Antibody variants against an HMA domain-containing protein

The target is an HMA domain-containing protein from Betaproteobacteria: MPETIFHIPTMRTQDDADAVMFELQDLPCVNQADVHLAEQTAWISHTAMIAPEDLAAALAEAGYEARVQGA

The starting binder is an antibody Fv: VH: EVQLVQSGAEVKKPGESLKISCKGSGYDFTRSRIGWVRQMPGKGLEWMGLIRSGRGTTEYSPSFQGQVTISADKSITTAYLQWSSLKASDTAMYYCARADFKNYTIYDSWGQGTLVTVSS VL: DIVMTQTPLSSPVTLGQPASISCRSSQSLLTLIGINMLSWLQQRPGQPPRLLIYEGSNRASGVPDRFSGSGAGTDFTLKISRVEAEDVGVYYCMQRLQLPATFGGGTKVEIK

In silico complex, binder last:
Amino acid sequence: MPETIFHIPTMRTQDDADAVMFELQDLPCVNQADVHLAEQTAWISHTAMIAPEDLAAALAEAGYEARVQGA
Amino acid sequence: EVQLVQSGAEVKKPGESLKISCKGSGYDFTRSRIGWVRQMPGKGLEWMGLIRSGRGTTEYSPSFQGQVTISADKSITTAYLQWSSLKASDTAMYYCARADFKNYTIYDSWGQGTLVTVSS
Amino acid sequence: DIVMTQTPLSSPVTLGQPASISCRSSQSLLTLIGINMLSWLQQRPGQPPRLLIYEGSNRASGVPDRFSGSGAGTDFTLKISRVEAEDVGVYYCMQRLQLPATFGGGTKVEIK
């Protein structure tokens, strides 16, 4: 199962974290997501049918810039 | 209080259609997923599929793809499981379960079950 | 699909004695963020399933502390420290690392 980790510097409040979590969890091909506000990161478990770029685009449409975090 | 209330028991004949329901309350239905689980008499649990209540998109177990339809009506916070043509082998208890978008578990609330009996 | 194998199939236990249930997955349930995507469910006779343990070891709300989960990766254990009459039922492990979600075959706990 592919996993992606983003850094989301515009996610600053718990309301932002909830919005990011909701946007990710509601996307097709996303299995699970977990958001860490203090580190400004999001982890996503997803199928190969949705690419990290597609995940980032969905967050950008919701107003959140997301950058793939280096392993 | 989160509640999932399922429709009542059904007694059907092979070939008949059926739609059973799962009404959620006490939470934001659109920020959740509803999963459906089958339990055949005397057997274990089998995951059938889910619906993402916000977008209405579905995922099916390969064993159930094409066998059932999962849907939802968010205006009445209700998910559905539907057969176009029942078989005797569809006799089972069917549970709905909720996964909230904030939970790390898949299913933290379960409906009471709907017993479906299919016999000629 | 991830195959979940439970042992034992049946666990007759004397009241007040411990019970231990094993769950083994065909592949690791550990995520990159260090979370094991394994849940334990309880199904009492005639009742729907109930969440007991999530993420391998966290007790769900309202679950007594005599229930504990441990393990990681592919090997997980549910323990009941002192079995009570209300603990009779079937226990299932469930993975949610990937779809389709899959369950173990169940372990029946009963009083002997």
């Amino acid at each position: 199962m592919p996993e992606t980790i983003f850094h989301i510097p515009t996610m600053r409040t718990q309301d932002d974290a909830d919005a990011v979590m909701f946007e990710l969890q509601d996307l097709p091909c996303v299995n699970q997501a977990d958001v860490h506000l203090a580190e400004q990161t999001a982890w996503i478990s997803h199928t190969a049918m949705i690419a990290p770029e597609d995940l980032a685009a969905a967050l950008a449409e919701a107003g959140y810039e997301a950058r793939v975090q280096g392993a | 209080e989160v509640q999932l209330v399922q429709s009542g028991a059904e007694v059907k004949k092979p070939g008949e259609s059926l739609k059973i329901s799962c009404k959620g309350s006490g939470y934001d239905f659109t920020r959740s997923r509803i999963g459906w689980v089958r339990q055949m008499p005397g057997k274990g649990l089998e995951w059938m599929g889910l619906i993402r209540s916000g977008r209405g998109t579905t995922e099916y177990s390969p064993s159930f793809q094409g066998q059932v339809t999962i849907s939802a009506d968010k205006s009445i916070t209700t998910a559905y499981l539907q057969w176009s043509s029942l078989k005797a082998s569809d006799t089972a208890m069917y549970y709905c379960a909720r996964a909230d978008f904030k939970n790390y578990t898949i299913y933290d609330s379960w409906g009471q079950g709907t017993l479906v009996t299919v016999s000629s | 699909d991830i195959v979940m194998t439970q042992t034992p199939l049946s666990s007759p236990v004397t009241l007040g004695q411990p019970a231990s249930i094993s769950c083994r997955s065909s592949q690791s349930l550990l995520t990159l963020i260090g979370i094991n995507m394994l849940s334990w469910l309880q199904q009492r006779p005639g009742q729907p399933p109930r969440l007991l343990i999530y993420e391998g070891s966290n007790r769900a709300s309202g679950v007594p502390d005599r229930f504990s989960g441990s393990g990681a990766g592919t090997d997980f254990t549910l323990k009941i420290s002192r079995v009570e009459a209300e603990d009779v039922g079937v226990y299932y492990c469930m993975q949610r690392l990937q779809l389709p979600a899959t369950f173990g075959g169940g372990t029946k706990v009963e009083i002997k």

The site spans a helical stretch of the target from D18 to D26, a loop from L27 to V30, and strand residues including E3, N31, Q32, D34 and W43, with M1 nearby. VH mostly faces the helix and loop, while VL faces the strands and M1. Binder residues carry the label VH or VL, and numbering is sequential along each chain.

All structures and effects on binding described here are computed predictions, not laboratory measurements. Each mutant is made from, and compared with, the baseline, meaning the best design so far.

Q: What does VL T31I do in CDR-L1?

A: It is predicted to be severely damaging. The threonine rests against target W43, but with isoleucine the complex cannot be placed reliably. Extra bulk or the loss of the hydroxyl may be responsible, though there are no dependable new contacts to judge by.

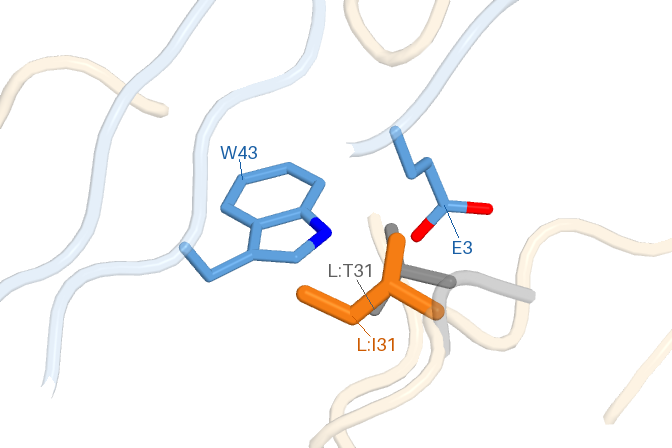
VL T31I is shown with target E3 and W43, with the old side chain gray, the new one orange and target residues blue. These views use one predicted model apiece and draw its polar contacts as dashes; some don't hold up in repeat predictions, and the text doesn't count them.

Q: What happens when VH R52T and VH R55K are combined in CDR-H2?

A: The pair is predicted to be tolerated, and the baseline stays. VH R52 lies against target D26, L27 and P28 and hydrogen bonds to the loop backbone, whereas threonine touches only D26. At VH 55, lysine exchanges arginine's salt bridge to target D26 for one to E23. Keeping a positive charge by this acidic helix may offset the losses.

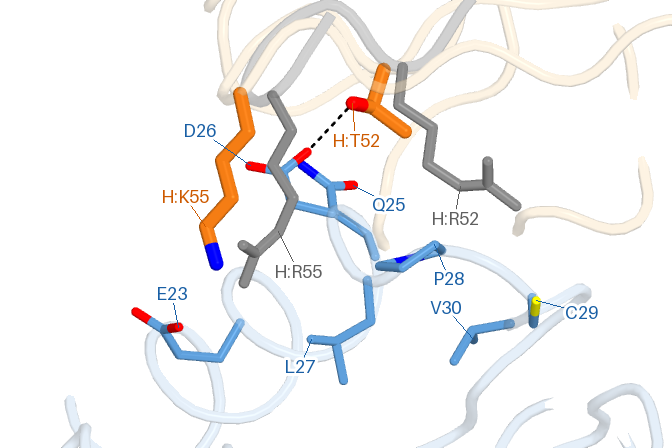
VH R52T and VH R55K are shown with target E23 and Q25 through V30.

Q: How does a mutant with VL I33G in CDR-L1 and VL R96T in CDR-L3 fare?

A: The modelled interface deteriorates sharply, leaving no trustworthy binding arrangement. In the baseline, VL I33 covers target D34 and W43, and the VL R96 backbone hydrogen bonds to target N31. Glycine removes a hydrophobic side chain and may loosen the loop, but this mutant cannot separate the two substitutions.

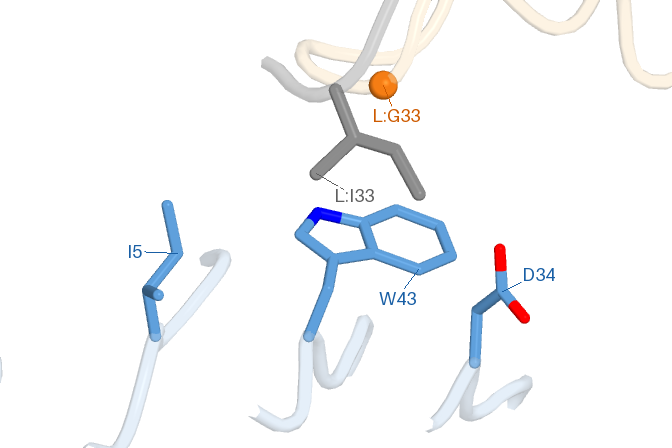
VL I33G is shown with target I5, D34 and W43.

Q: What is the effect of VH T30Y in CDR-H1?

A: It is predicted to be neutral and is not kept. Threonine only grazes target F22 and D26, while tyrosine settles against F22. Elsewhere, VH Y104 loses its packing on target D34, so gain and loss may cancel.

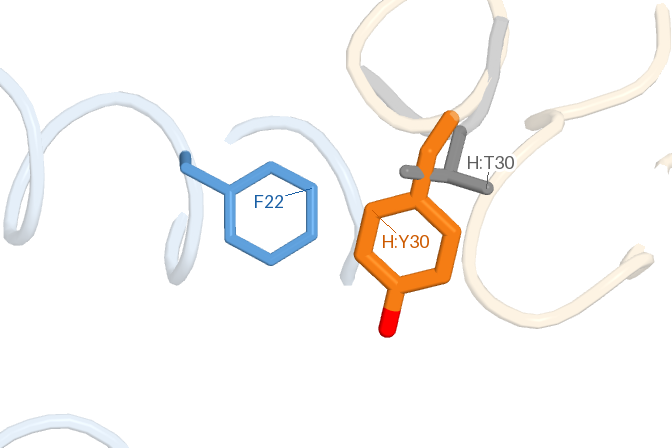
VH T30Y is shown beside target F22.

Q: What about VL Q98D in CDR-L3?

A: The modelled interface improves, and this mutant becomes the baseline. Both glutamine and aspartate sit against target M1, so the contacts alone do not explain the gain. One possibility is that a negative charge suits the nearby amino terminus of the modelled target chain.

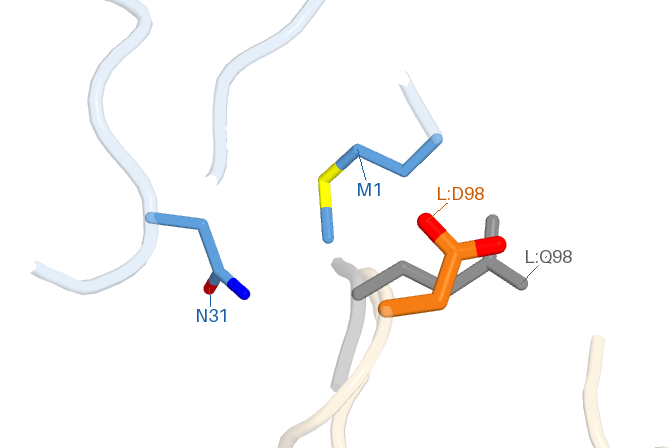
VL Q98D is shown with target M1 and N31.

Q: What follows from pairing VH R55H with VL D98S?

A: The pair is predicted to be damaging. Histidine keeps hydrogen bonds to target D26 but loses arginine's salt bridge to it and the contact with L27. Serine still touches target M1. Each substitution removes a charge, and either could account for the decline.

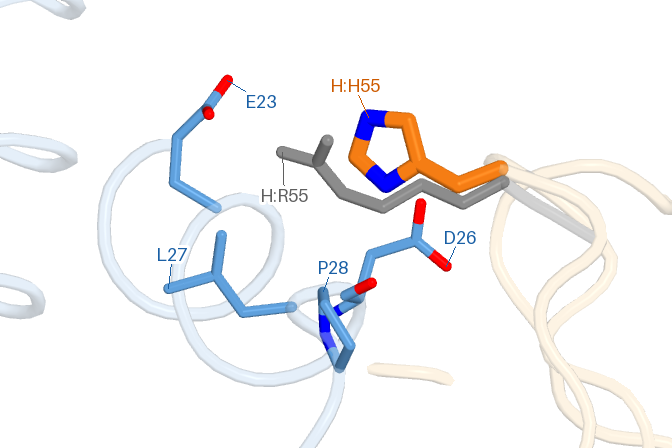
VH R55H is shown with target E23, D26, L27 and P28.

Q: How does VL T31Y compare with the baseline?

A: It is predicted to be highly damaging. Threonine fits against target W43, whereas the tyrosine mutant yields no reliable model of the complex. Aromatic rings often pack well with tryptophan, but there may be too little room here.

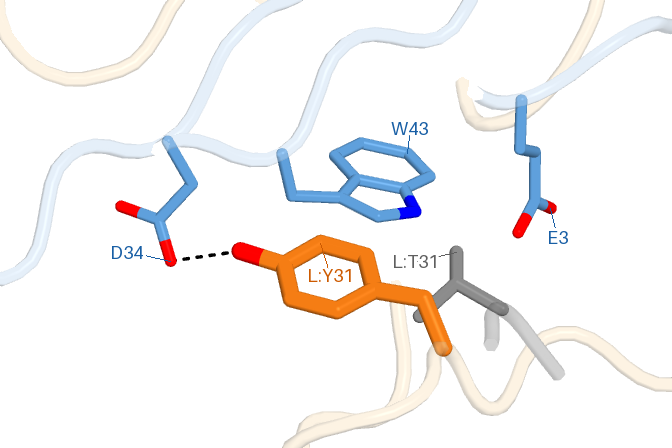
VL T31Y is shown with target E3, D34 and W43.

Q: And VL T31W, at the same position?

A: The modelled interface deteriorates, though less steeply. Tryptophan gives up target W43, lies along Q32, A33, D34 and S45, and hydrogen bonds to E3. CDR-H2 gains contacts, but VL L32 loses its backbone bond to target E3, VL I33 leaves D34, and VL D98 leaves M1. The large ring seems to find room at its neighbors' expense.

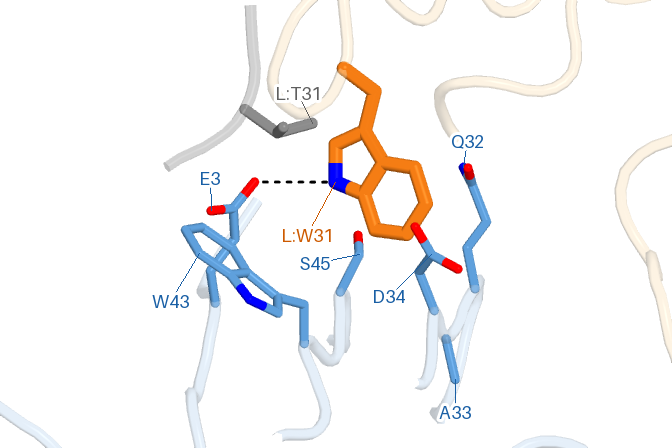
VL T31W is shown with target E3, Q32, A33, D34, W43 and S45.

Q: What does VL L97Y do in CDR-L3?

A: It is predicted to be advantageous and is carried forward. Leucine and tyrosine make the same backbone hydrogen bond to target N31. The new contact lies elsewhere, a hydrogen bond from the VH Y104 backbone to target Q32, which suggests that the substitution helps indirectly by adjusting how the loops sit.

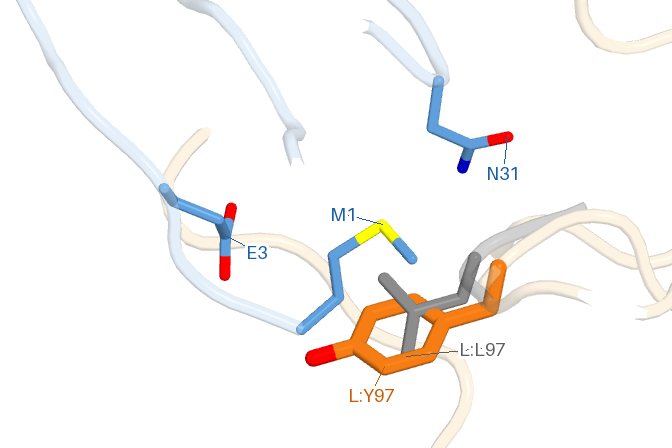
VL L97Y is shown with target M1, E3 and N31.

Q: What is the result of VL D98L?

A: The modelled interface deteriorates greatly. Leucine touches target M1 as aspartate does, but VL L99 loses M1 and VH R52 loses target P28, despite new VH contacts with D18 and Q25. Although methionine is hydrophobic, this position appears to prefer a polar, ideally acidic, side chain.

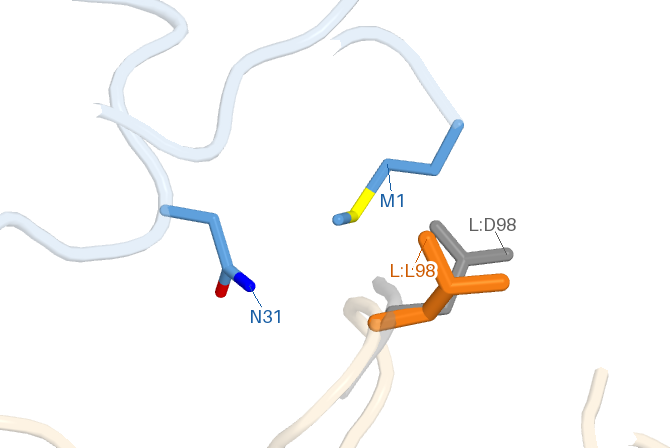
VL D98L is shown with target M1 and N31.

Q: How does VH T105S in CDR-H3 fare?

A: It is predicted to be tolerated, without displacing the baseline. Threonine packs against target Q32, which the smaller serine hardly reaches. VH Y104 trades its backbone bond to Q32 for packing, and VH F101 gains contact with target D18, perhaps compensating for the missing methyl group.

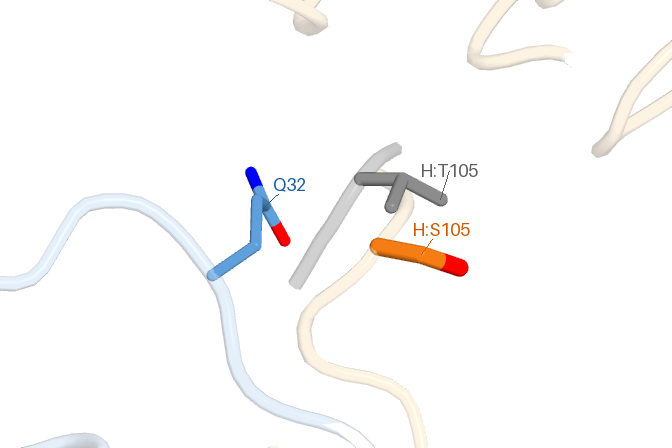
VH T105S is shown beside target Q32.

Q: What happens with VH R52N and VL D98L together?

A: This mutant is predicted to be severely damaging. Asparagine hydrogen bonds to target D26 but lacks arginine's bonds to the backbone of L27 and V30. Leucine stays on target M1, while VL L99 again loses it. Since VL D98L alone causes a large decline, the cost of VH R52N is unclear.

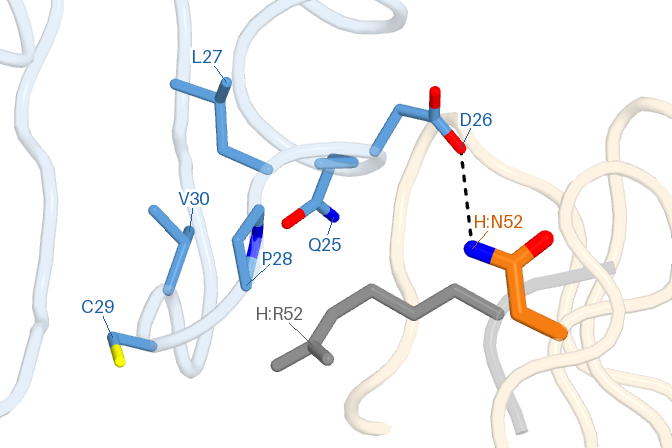
VH R52N is shown with target Q25 through V30.

Q: What does VH Y104A do in CDR-H3?

A: The modelled interface improves, giving a new baseline. Alanine preserves both the packing on target Q25 and the backbone bond to Q32, so neither needs the ring. VH K102 now reaches target M21, and VH T105 and VL R96 add contacts with N31, although VL M37 leaves W43. Less bulk may let the neighboring residues settle closer.

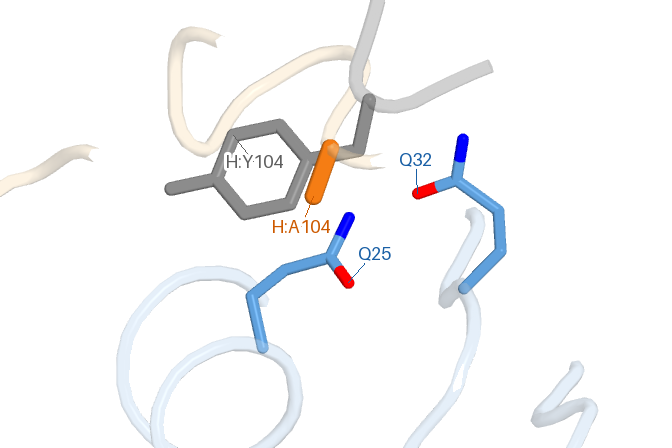
VH Y104A is shown with target Q25 and Q32.

Q: What about VH R33Y in CDR-H1?

A: It is predicted to be very damaging. Arginine hydrogen bonds to the backbone of target Q25, V30 and N31, as well as to the Q25 side chain. Tyrosine merely leans on Q25, and VH A104 loses its contact there. A single hydroxyl probably cannot replace a guanidinium group that donates to several carbonyls at once.

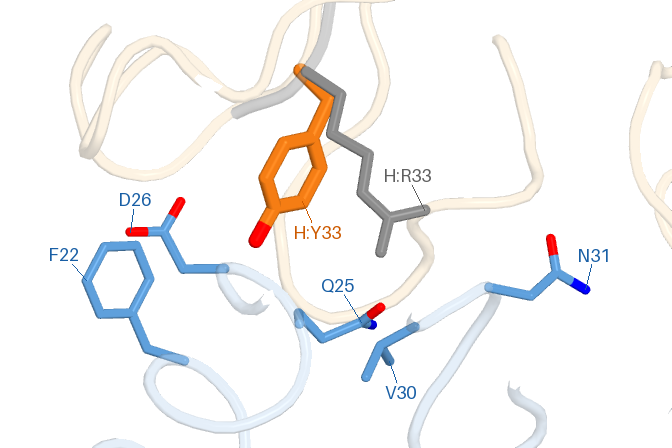
VH R33Y is shown with target F22, Q25, D26, V30 and N31.

Q: How does VL T31I behave alongside VL D98S?

A: The modelled interface deteriorates. Isoleucine keeps the contact with target W43 and serine the one with M1, so the contacts offer little explanation, and neither substitution can be singled out. The decline is milder than for VL T31I in the starting design, possibly because this baseline holds its position better.

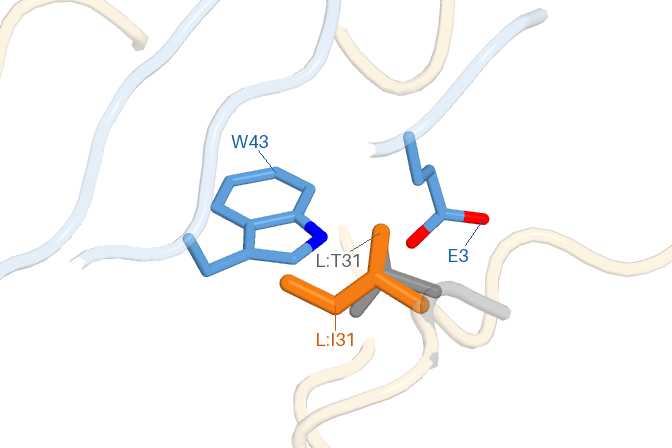
VL T31I is shown with target E3 and W43.

Q: What comes of combining VL R96T and VL L99I in CDR-L3?

A: The pair is predicted to be advantageous, and both are kept. Threonine gives up arginine's side-chain bond to target N31 but retains the backbone one. Isoleucine touches target N31 in addition to M1, and VH T105 gains a backbone bond to Q32. The credit cannot be divided, but the result points to VL I33G as the likelier problem in the earlier pairing with VL R96T.

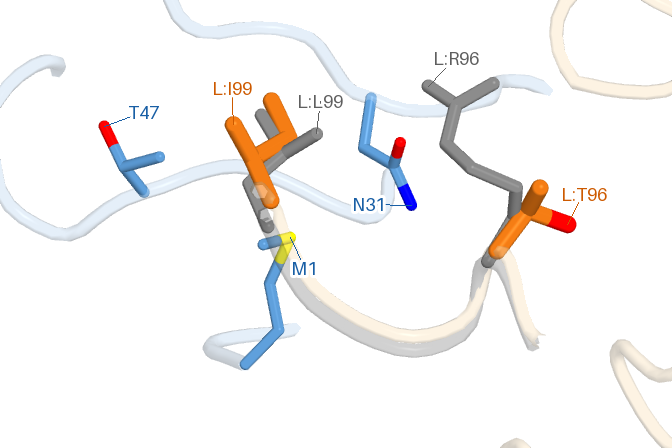
VL R96T and VL L99I are shown with target M1, N31 and T47.

Q: What is the effect of VL L32M in CDR-L1?

A: It is predicted to be neutral, so leucine stays. Methionine keeps the packing and backbone bond with target E3 and extends to I5 and W43. The wider contact brings no clear benefit, perhaps because a flexible side chain is costly to hold still.

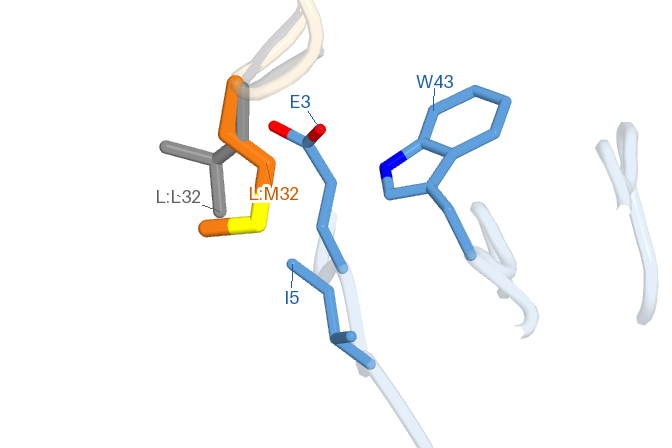
VL L32M is shown with target E3, I5 and W43.

The best design overall carries VH Y104A with VL R96T, L97Y, Q98D and L99I. It is predicted to be far better than the start, and its interface is modelled with confidence: VH: EVQLVQSGAEVKKPGESLKISCKGSGYDFTRSRIGWVRQMPGKGLEWMGLIRSGRGTTEYSPSFQGQVTISADKSITTAYLQWSSLKASDTAMYYCARADFKNATIYDSWGQGTLVTVSS VL: DIVMTQTPLSSPVTLGQPASISCRSSQSLLTLIGINMLSWLQQRPGQPPRLLIYEGSNRASGVPDRFSGSGAGTDFTLKISRVEAEDVGVYYCMQTYDIPATFGGGTKVEIK

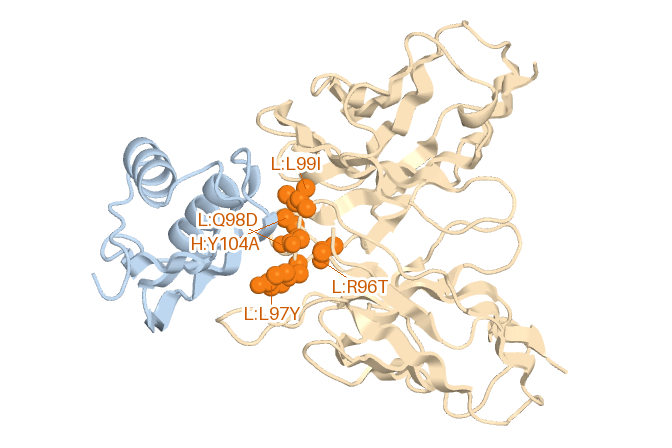
The final complex is shown with the target pale blue, the binder pale orange and the side chains that differ from the start as orange spheres.

Q: What does this target want from a binder?

A: Along the helix and loop, the predictions favor hydrogen bond donors and positive charge. The clearest case is VH R33, which holds the backbone of target Q25, V30 and N31. VH R55 pairs with target E23 and D26, though lysine is tolerated there together with threonine at VH 52. VH F101 covers target M21 and F22, and VH K102 pairs with D18, but no mutant tests either.

Around target N31 and Q32, the predictions favor side chains that let the binder's backbone make hydrogen bonds: a small alanine at VH 104, tyrosine at VL 97, and threonine at VL 96 combined with isoleucine at VL 99. Target M1 is best served by aspartate at VL 98, which hydrogen bonds to its backbone in the final model. Against target W43, the favored residues are a compact threonine at VL 31 and, probably, a hydrophobic isoleucine at VL 33.

The substitutions to avoid are larger hydrophobic or aromatic residues at VL 31, leucine at VL 98, tyrosine at VH 33 and probably glycine at VL 33. Extra contact alone, as at VH 30 or VL 32, brings no clear predicted gain.